The target is the ribbon-helix-helix antitoxin component of a toxin-antitoxin system, or possibly one domain of it: MEKKIKTGEKEVKMVSIKVTEDFLDKFDLSVRYEAGTVLEFDEERAQDVVGRGLAEYAEPELPQG

The starting binder is an antibody Fv: VH: QVQLVQSGAEVKKPGSSVKVSCKASGGSIRGNPVSWVRQAPGQGLEWMGWIVPIFDMTNYAQKFQGRVIITADESSNTAYMELNSLKSEDTAVYYCAKETGRSSSKDSDDPNSNGYIWGQGTMVTVSS VL: DIVLTQTPLSLPVSLGDQASISCRSSQSTVDSYGSSYLHWYLQKPGQSPKLLIYKVSNRASGVPDRFSGSGSGTDFTLKISRVEAEDLGVYFCSQISEPLITTFGAGTKLELK

A model of the two together, with the target as the first chain:
């Protein structure tokens, strides 16, 4: 009996953060994030930068209605 | 803007070590590289390596691999460069340097600030 | 590593002259995002280097408009339209390449005839 595990595309959960202090991307040192910018990071990455004090969680921007 | 102030001049004997400090004010060092560059008397500039303090991530020039240790203390906003097994050829002014305009205070007038601001330099003399 | 070759190594001038300094790289300085991190510094006697031009052609804050940078790919030029006494010193080009490795040209000494 062969168990077929469907590993379909995993949807990475994105969270919004607001950068509070300039920092370089840990994985691509040519990329810099500036204070005041609102970005979306995956959940694990967001926890890391928020825990270091480089960013804080933010609400996603809502569409204008 | 960020200012970098380095420790004072040192006279060392061959075979010993030196540790130069670089204290920043007017902005944090922790999220961006701090580089060390030296200049022997009458010579050009020689990049030694950098640290990104918040990640404790370093990159050393191959010439200095195994002899240089670059560290940082975020709480004192200070970077350090230690050079071991000193030789007379290591006599030089040692500079710390940080990219200009990448501070959190960000000035939109400085859109691509990727050059260095420099400390005042620390003369290290290695003589018997 | 990318080697930067500056010419001339010594540039004697009279005040008011136009000056032109070349920096040639051994490889393209354009990174994977299309940016060229080719910078110019001036080091006056007894001082640390000071940024003049960043990313080929952008003047740093407080740098007079008589300084201009140009070039692309592997060939870069710093021009001073009218040399003043405070412009004397040694000019270095630099580049930053992956992963943030910096190399410097050997320098060009701008000095009075």
């Amino acid at each position: 009996m062969e168990k077929k595990i469907k590993t379909g595309e995993k949807e990475v959960k994105m969270v919004s953060i607001k950068v509070t202090e300039d920092f370089l991307d840990k994985f691509d040192l040519s990329v810099r994030y500036e204070a005041g910018t609102v970005l979306e990071f995956d959940e694990e990455r967001a926890q890391d930068v928020v825990g270091r004090g480089l960013a804080e969680y933010a609400e996603p921007e809502l569409p204008q209605g | 803007q960020v200012q970098l102030v380095q420790s004072g001049a040192e006279v060392k004997k061959p075979g010993s070590s030196v540790k130069v400090s670089c204290k920043a004010s007017g902005g944090s060092i922790r999220g961006n590289p701090v580089s060390w560059v030296r200049q022997a008397p009458g010579q050009g500039l020689e990049w030694m390596g950098w640290i990104v303090p918040i990640f404790d991530m370093t990159n050393y020039a191959q010439k200095f691999q195994g002899r240089v240790i670059i560290t940082a203390d975020e709480s004192s906003n200070t970077a350090y460069m230690e050079l071991n097994s000193l030789k007379s050829e290591d006599t030089a002014v040692y500079y710390c340097a940080k990219e200009t305009g990448r501070s959190s205070s960000k000035d939109s007038d400085d859109p691509n600030s990727n050059g260095y601001i420099w400390g005042q330099g620390t003369m290290v003399t290695v003589s018997s | 590593d990318i080697v930067l070759t500056q010419t001339p190594l010594s540039l004697p001038v009279s005040l008011g002259d136009q000056a032109s300094i070349s920096c040639r790289s051994s490889q393209s300085t354009v990174d994977s995002y299309g940016s060229s991190y080719l910078h110019w510094y001036l080091q006056k006697p007894g001082q640390s280097p000071k940024l003049l031009i960043y990313k080929v052609s952008n003047r740093a804050s407080g740098v007079p408009d008589r300084f201009s940078g140009s070039g692309s790919g592997t060939d870069f030029t710093l021009k001073i339209s009218r040399v003043e006494a405070e412009d004397l010193g040694v000019y270095f080009c630099s580049q930053i390449s992956e992963p943030l490795i910096t190399t410097f040209g050997a320098g060009t000494k701008l000095e009075l005839k």

The site consists mostly of loop residues, with hydrophobic F23, L24 and L29 among charged E21, D22, K26, D28 and R32. A helix adds R52, near L54. Binder residues are marked VH or VL and numbered sequentially along each chain, while unmarked residues are the target's. All structures and outcomes here are computed, not measured. Each candidate is made from the parent, the best design so far, and compared with it.

Problem: In CDR-H1, VH R30 forms a salt bridge with E21 and hydrogen bonds to the backbone of R52 and G53. VH G31 shares a backbone hydrogen bond with L24. Is binding better after VH R30Y and VH G31D, or not?

Solution: It is predicted to be worse. No reliable pose emerges, so contacts cannot explain why. One possibility is that a side chain in place of glycine hinders the close approach to L24.

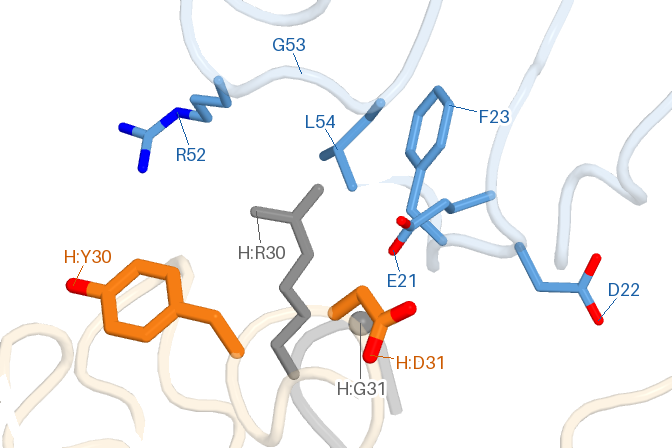
VH G31D and VH R30Y near E21, D22, F23 and R52, with old side chains gray, new ones orange and target residues blue. Throughout, dashed lines are the polar contacts of just the one model drawn; a bond that most other predictions lack is treated as absent in the text.

Problem: VH N32 hydrogen bonds to R32, and VH R102 in CDR-H3 rests against that same positive residue. Are VH N32L and VH R102K bad news for binding?

Solution: No, predicted binding rises greatly, and this becomes the parent. The leucine nestles against D22, F23, L24 and R32, while the lysine only grazes E34. Better hydrophobic packing and less charge repulsion may both contribute.

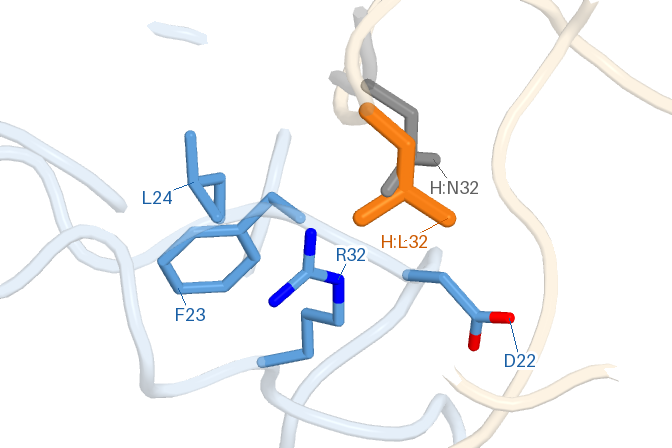
VH N32L beside D22, F23, L24 and R32.

Problem: VH S103 brushes R32, and VL L100 in CDR-L3 lies against L29. Would VH S103Y and VL L100Y tighten or loosen the grip?

Solution: Loosen it, by prediction. VH Y103 finds no stable contact, VL Y100 meets L24 instead of L29, and VL Y33 loses D28 and S30. The added bulk may unsettle the light chain's fit.

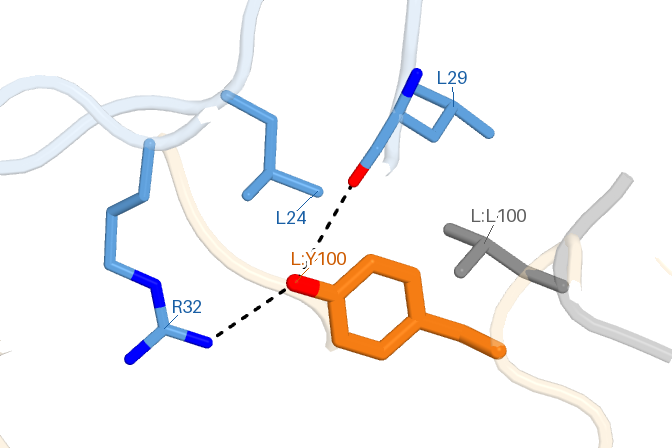
VL L100Y with L24, L29 and R32.

Problem: VH L32 touches D22, F23, L24 and R32. Does binding survive VH L32H intact?

Solution: No, modelled binding weakens sharply. Histidine keeps D22 and L24 but loses F23 and R32, and VL Y33 no longer lies against D28. A flat, polar ring probably fills this partly hydrophobic patch less well than leucine.

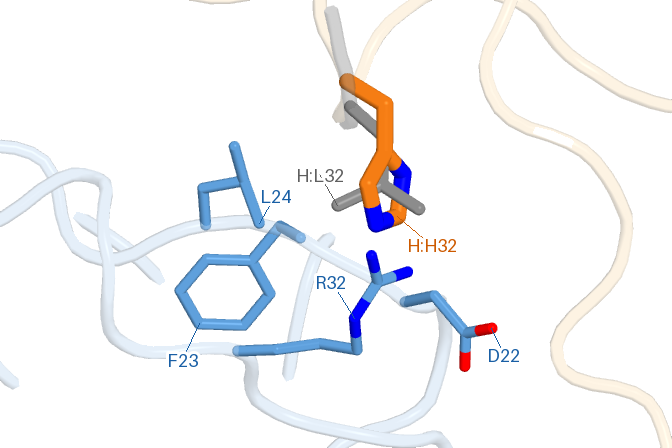
VH L32H beside D22, F23, L24 and R32.

Problem: VH M57 in CDR-H2 lightly contacts K26 and L29. Suppose VH M57S were present. Would this be a poorer binder?

Solution: Yes, a poorer one is predicted. Serine makes no lasting contact, and the pose shifts, gaining some contacts and losing others. Methionine's reach may help seat the binder despite its light touch.

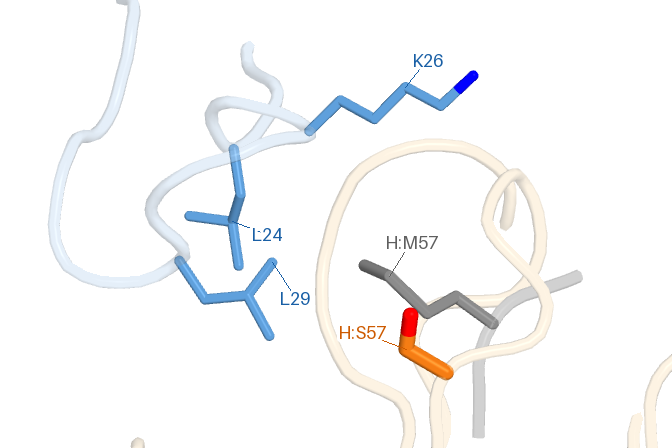
VH M57S with L24, K26 and L29.

Problem: VH W50 leans on L29, and VH S103 grazes R32. Would ordering VH W50P with VH S103Q give a better binder?

Solution: No, a worse one is expected. Proline has no steady contact, glutamine reaches E21, and in the altered pose VL Y33 lets go of D28. Losing the large ring over L29 is a plausible cause, though the changes are not separated.

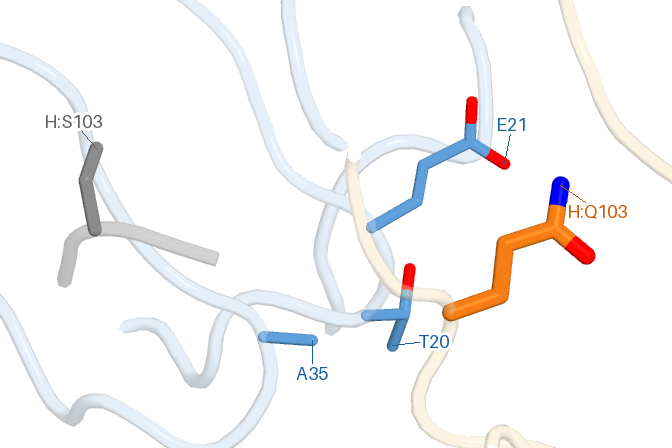
VH S103Q with T20, E21 and A35, the old binder overlaid on the new pose.

Problem: VH L32 sits against D22, F23, L24 and R32, and VH F55 against K26 and R52. Is binding better after VH L32Y and VH F55N, or not?

Solution: It is computed to be far worse. Tyrosine keeps leucine's partners, and asparagine touches K26 and bonds to its backbone. However, the pose moves and VH R30 loses its salt bridge. Crowding by the tyrosine, loss of the phenylalanine ring, or both could be responsible.

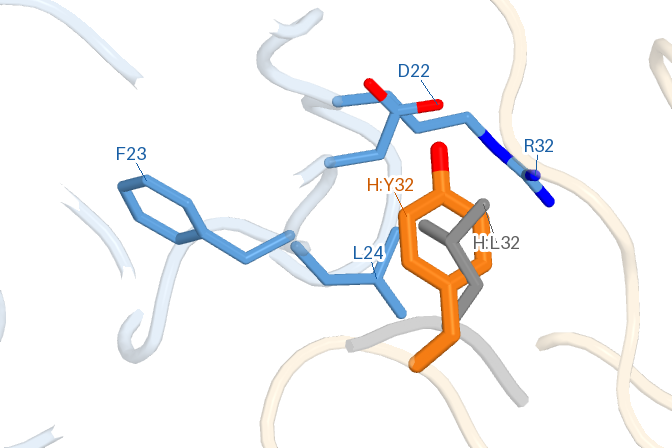
VH L32Y beside D22, F23, L24 and R32.

Problem: VH F55 contacts K26 and R52, while VH S103 just reaches R32. Are VH F55R and VH S103T bad news for binding?

Solution: Yes, predicted binding suffers. Arginine bonds to the K26 backbone and lies along K26, F27 and L29, while threonine meets E21. The pose shifts, breaking the backbone bond from VH I54 to R52. Extra positive charge may be unwelcome near K26 and R52.

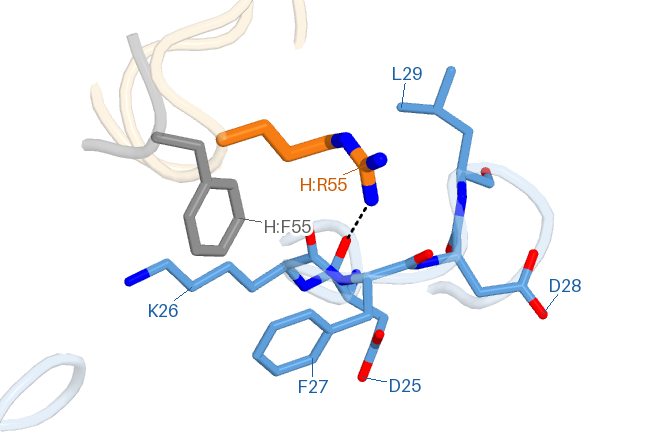
VH F55R with D25 through L29, the old binder overlaid on the new pose.

Problem: VH R30 pairs with E21 and bonds to the backbone of R52 and G53. Would VH R30S tighten or loosen the grip?

Solution: Tighten it, by prediction, so this becomes the parent. Serine rests on L54, and the binder resettles, with framework residue VH E74 forming a salt bridge to R52 and VH F55 reaching L24. The small side chain may allow a fit worth more than arginine's bonds.

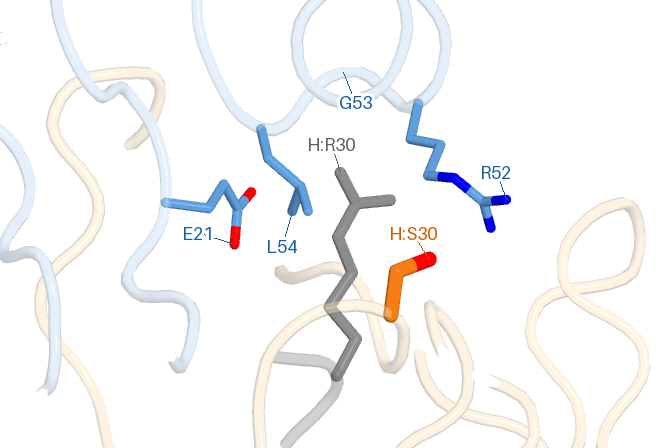
VH R30S with E21, R52, G53 and L54.

Problem: VH F55 now lies against L24, D25 and K26. VH K102 bonds to D22 through its backbone and touches A35. Does binding survive VH F55Y and VH K102R intact?

Solution: Yes, predicted binding is about the same, and the parent stays. Tyrosine adds hydrogen bonds to the backbone of L24 and K26, and arginine keeps the D22 bonds. Losses may offset the gain, since VH N112 releases R32 and VH S103 loses a bond to T20.

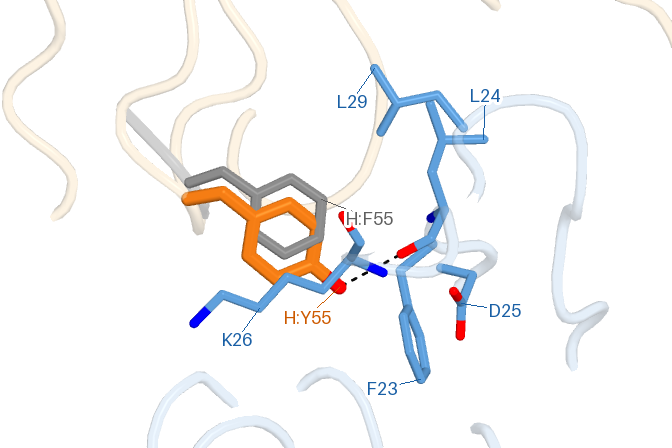
VH F55Y with F23, L24, D25, K26 and L29.

Problem: VH G31 bonds to the L24 backbone. VH I54 touches R52 and L54, and its backbone bonds to R52. Suppose VH G31I and VH I54P were present. Would this be a poorer binder?

Solution: Yes, a far poorer one is predicted. There is no dependable pose to inspect. Both changes restrict backbone shape where the backbone itself engages the target, so either could be disruptive.

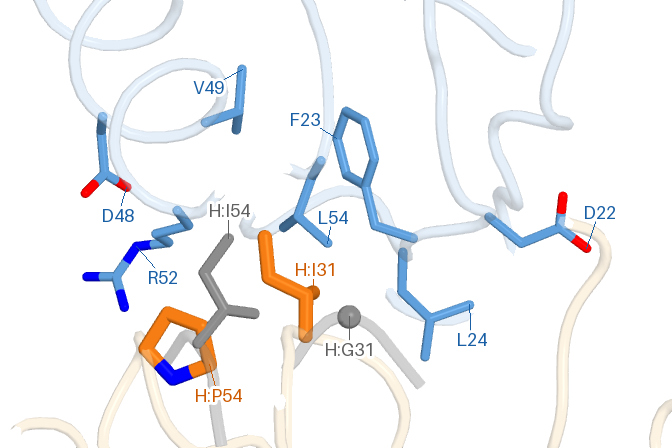
VH G31I and VH I54P with D22, F23, L24, R52 and L54.

Problem: VL V56 in CDR-L2 has no stable target contact. Would ordering VL V56A give a better binder?

Solution: No, an equivalent one is expected, and the change is not kept. Alanine makes no stable contact either, which probably explains the indifference, although CDR-H3 loses some contact with T20 and R32.

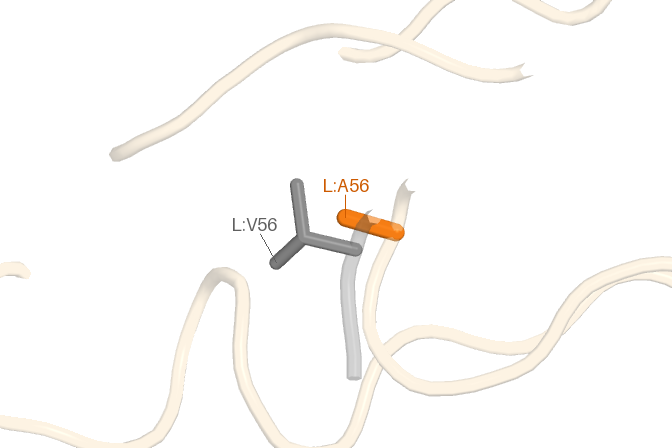
VL V56A, with no target residue close enough to draw.

Problem: VH F55 rests on L24, D25 and K26, and VH E99 in CDR-H3 forms a salt bridge with R32. Is binding better after VH F55Y and VH E99M, or not?

Solution: Better, by prediction, and this becomes the parent. Tyrosine again bonds to the backbone of L24 and K26, while methionine only brushes R32. The same tyrosine brings no net gain alongside VH K102R, so its partner change seems to matter. Methionine may be easier than glutamate to bury here.

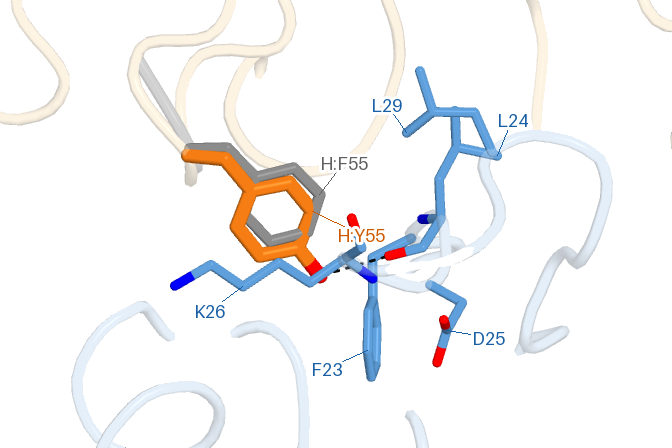
VH F55Y beside F23, L24, D25, K26 and L29.

Problem: VH T100 bonds to R32 through its backbone, and VL S35 in CDR-L1 has no lasting target contact. Are VH T100I and VL S35N bad news for binding?

Solution: No, the prediction is neutral, and the parent stays. Isoleucine preserves the backbone bond, and asparagine finds no steady partner, so neither side chain appears to contribute much.

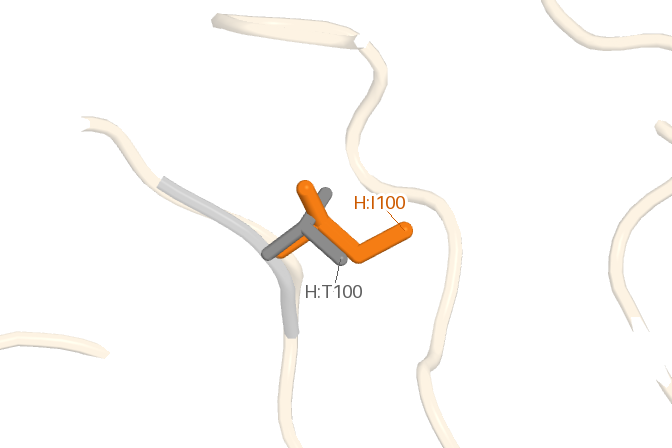
VH T100I, with no target residue close enough to draw.

Problem: VH M99 grazes R32, and VH N114 hydrogen bonds to it. Would VH M99W and VH N114S tighten or loosen the grip?

Solution: Neither, by prediction, so the parent stays. Tryptophan reaches L24, serine keeps a bond to R32, and VH N112 comes to lie against E34. Both positions seem to tolerate a change in size.

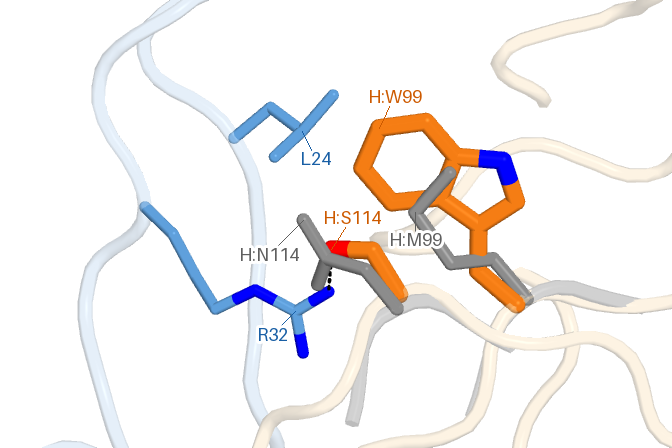
VH M99W and VH N114S with L24 and R32.

The best design carries VH R30S, VH N32L, VH F55Y, VH E99M and VH R102K, and is predicted to bind far better than the start: VH: QVQLVQSGAEVKKPGSSVKVSCKASGGSISGLPVSWVRQAPGQGLEWMGWIVPIYDMTNYAQKFQGRVIITADESSNTAYMELNSLKSEDTAVYYCAKMTGKSSSKDSDDPNSNGYIWGQGTMVTVSS VL: DIVLTQTPLSLPVSLGDQASISCRSSQSTVDSYGSSYLHWYLQKPGQSPKLLIYKVSNRASGVPDRFSGSGSGTDFTLKISRVEAEDLGVYFCSQISEPLITTFGAGTKLELK

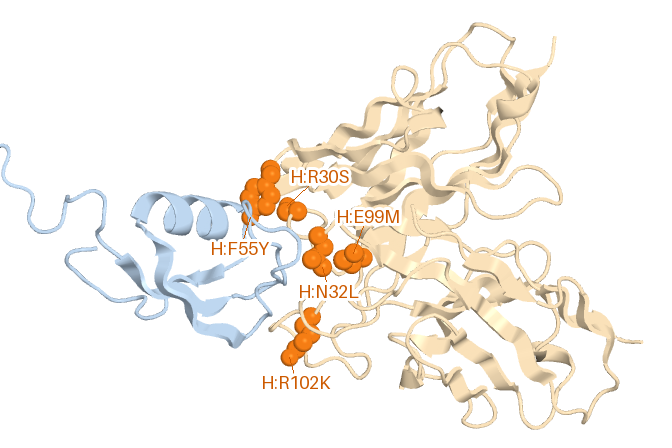
The final complex, with the target pale blue, the binder pale orange and the side chains that differ from the start as orange spheres.

Against this target, the predictions favor hydrophobic packing surrounded by backbone hydrogen bonds. Leucine at VH 32 fits against F23 and L24, while VH W50, VH M57 and VL L100 cover L29 with sizeable nonpolar side chains. Serine is preferred to arginine at VH 30, in a pose where VH E74 pairs with R52. VH G31 and VH I54 are worth preserving for their backbone bonds to L24 and R52, though neither is tested alone.

The predictions also favor tyrosine at VH 55, bonding to the target's loop backbone, together with an uncharged residue at VH 99. R32 then has hydrogen bonds from VH N112, VH N114 and the VH T100 backbone, with no salt bridge needed, and VH K102 holds D22 through its backbone.

The clearest things to avoid are histidine at VH 32 and serine at VH 57. Paired changes also cast doubt on tyrosine at VH 32 or VL 100, proline at VH 50 or VH 54, replacing the glycine at VH 31, and giving up the aromatic ring at VH 55.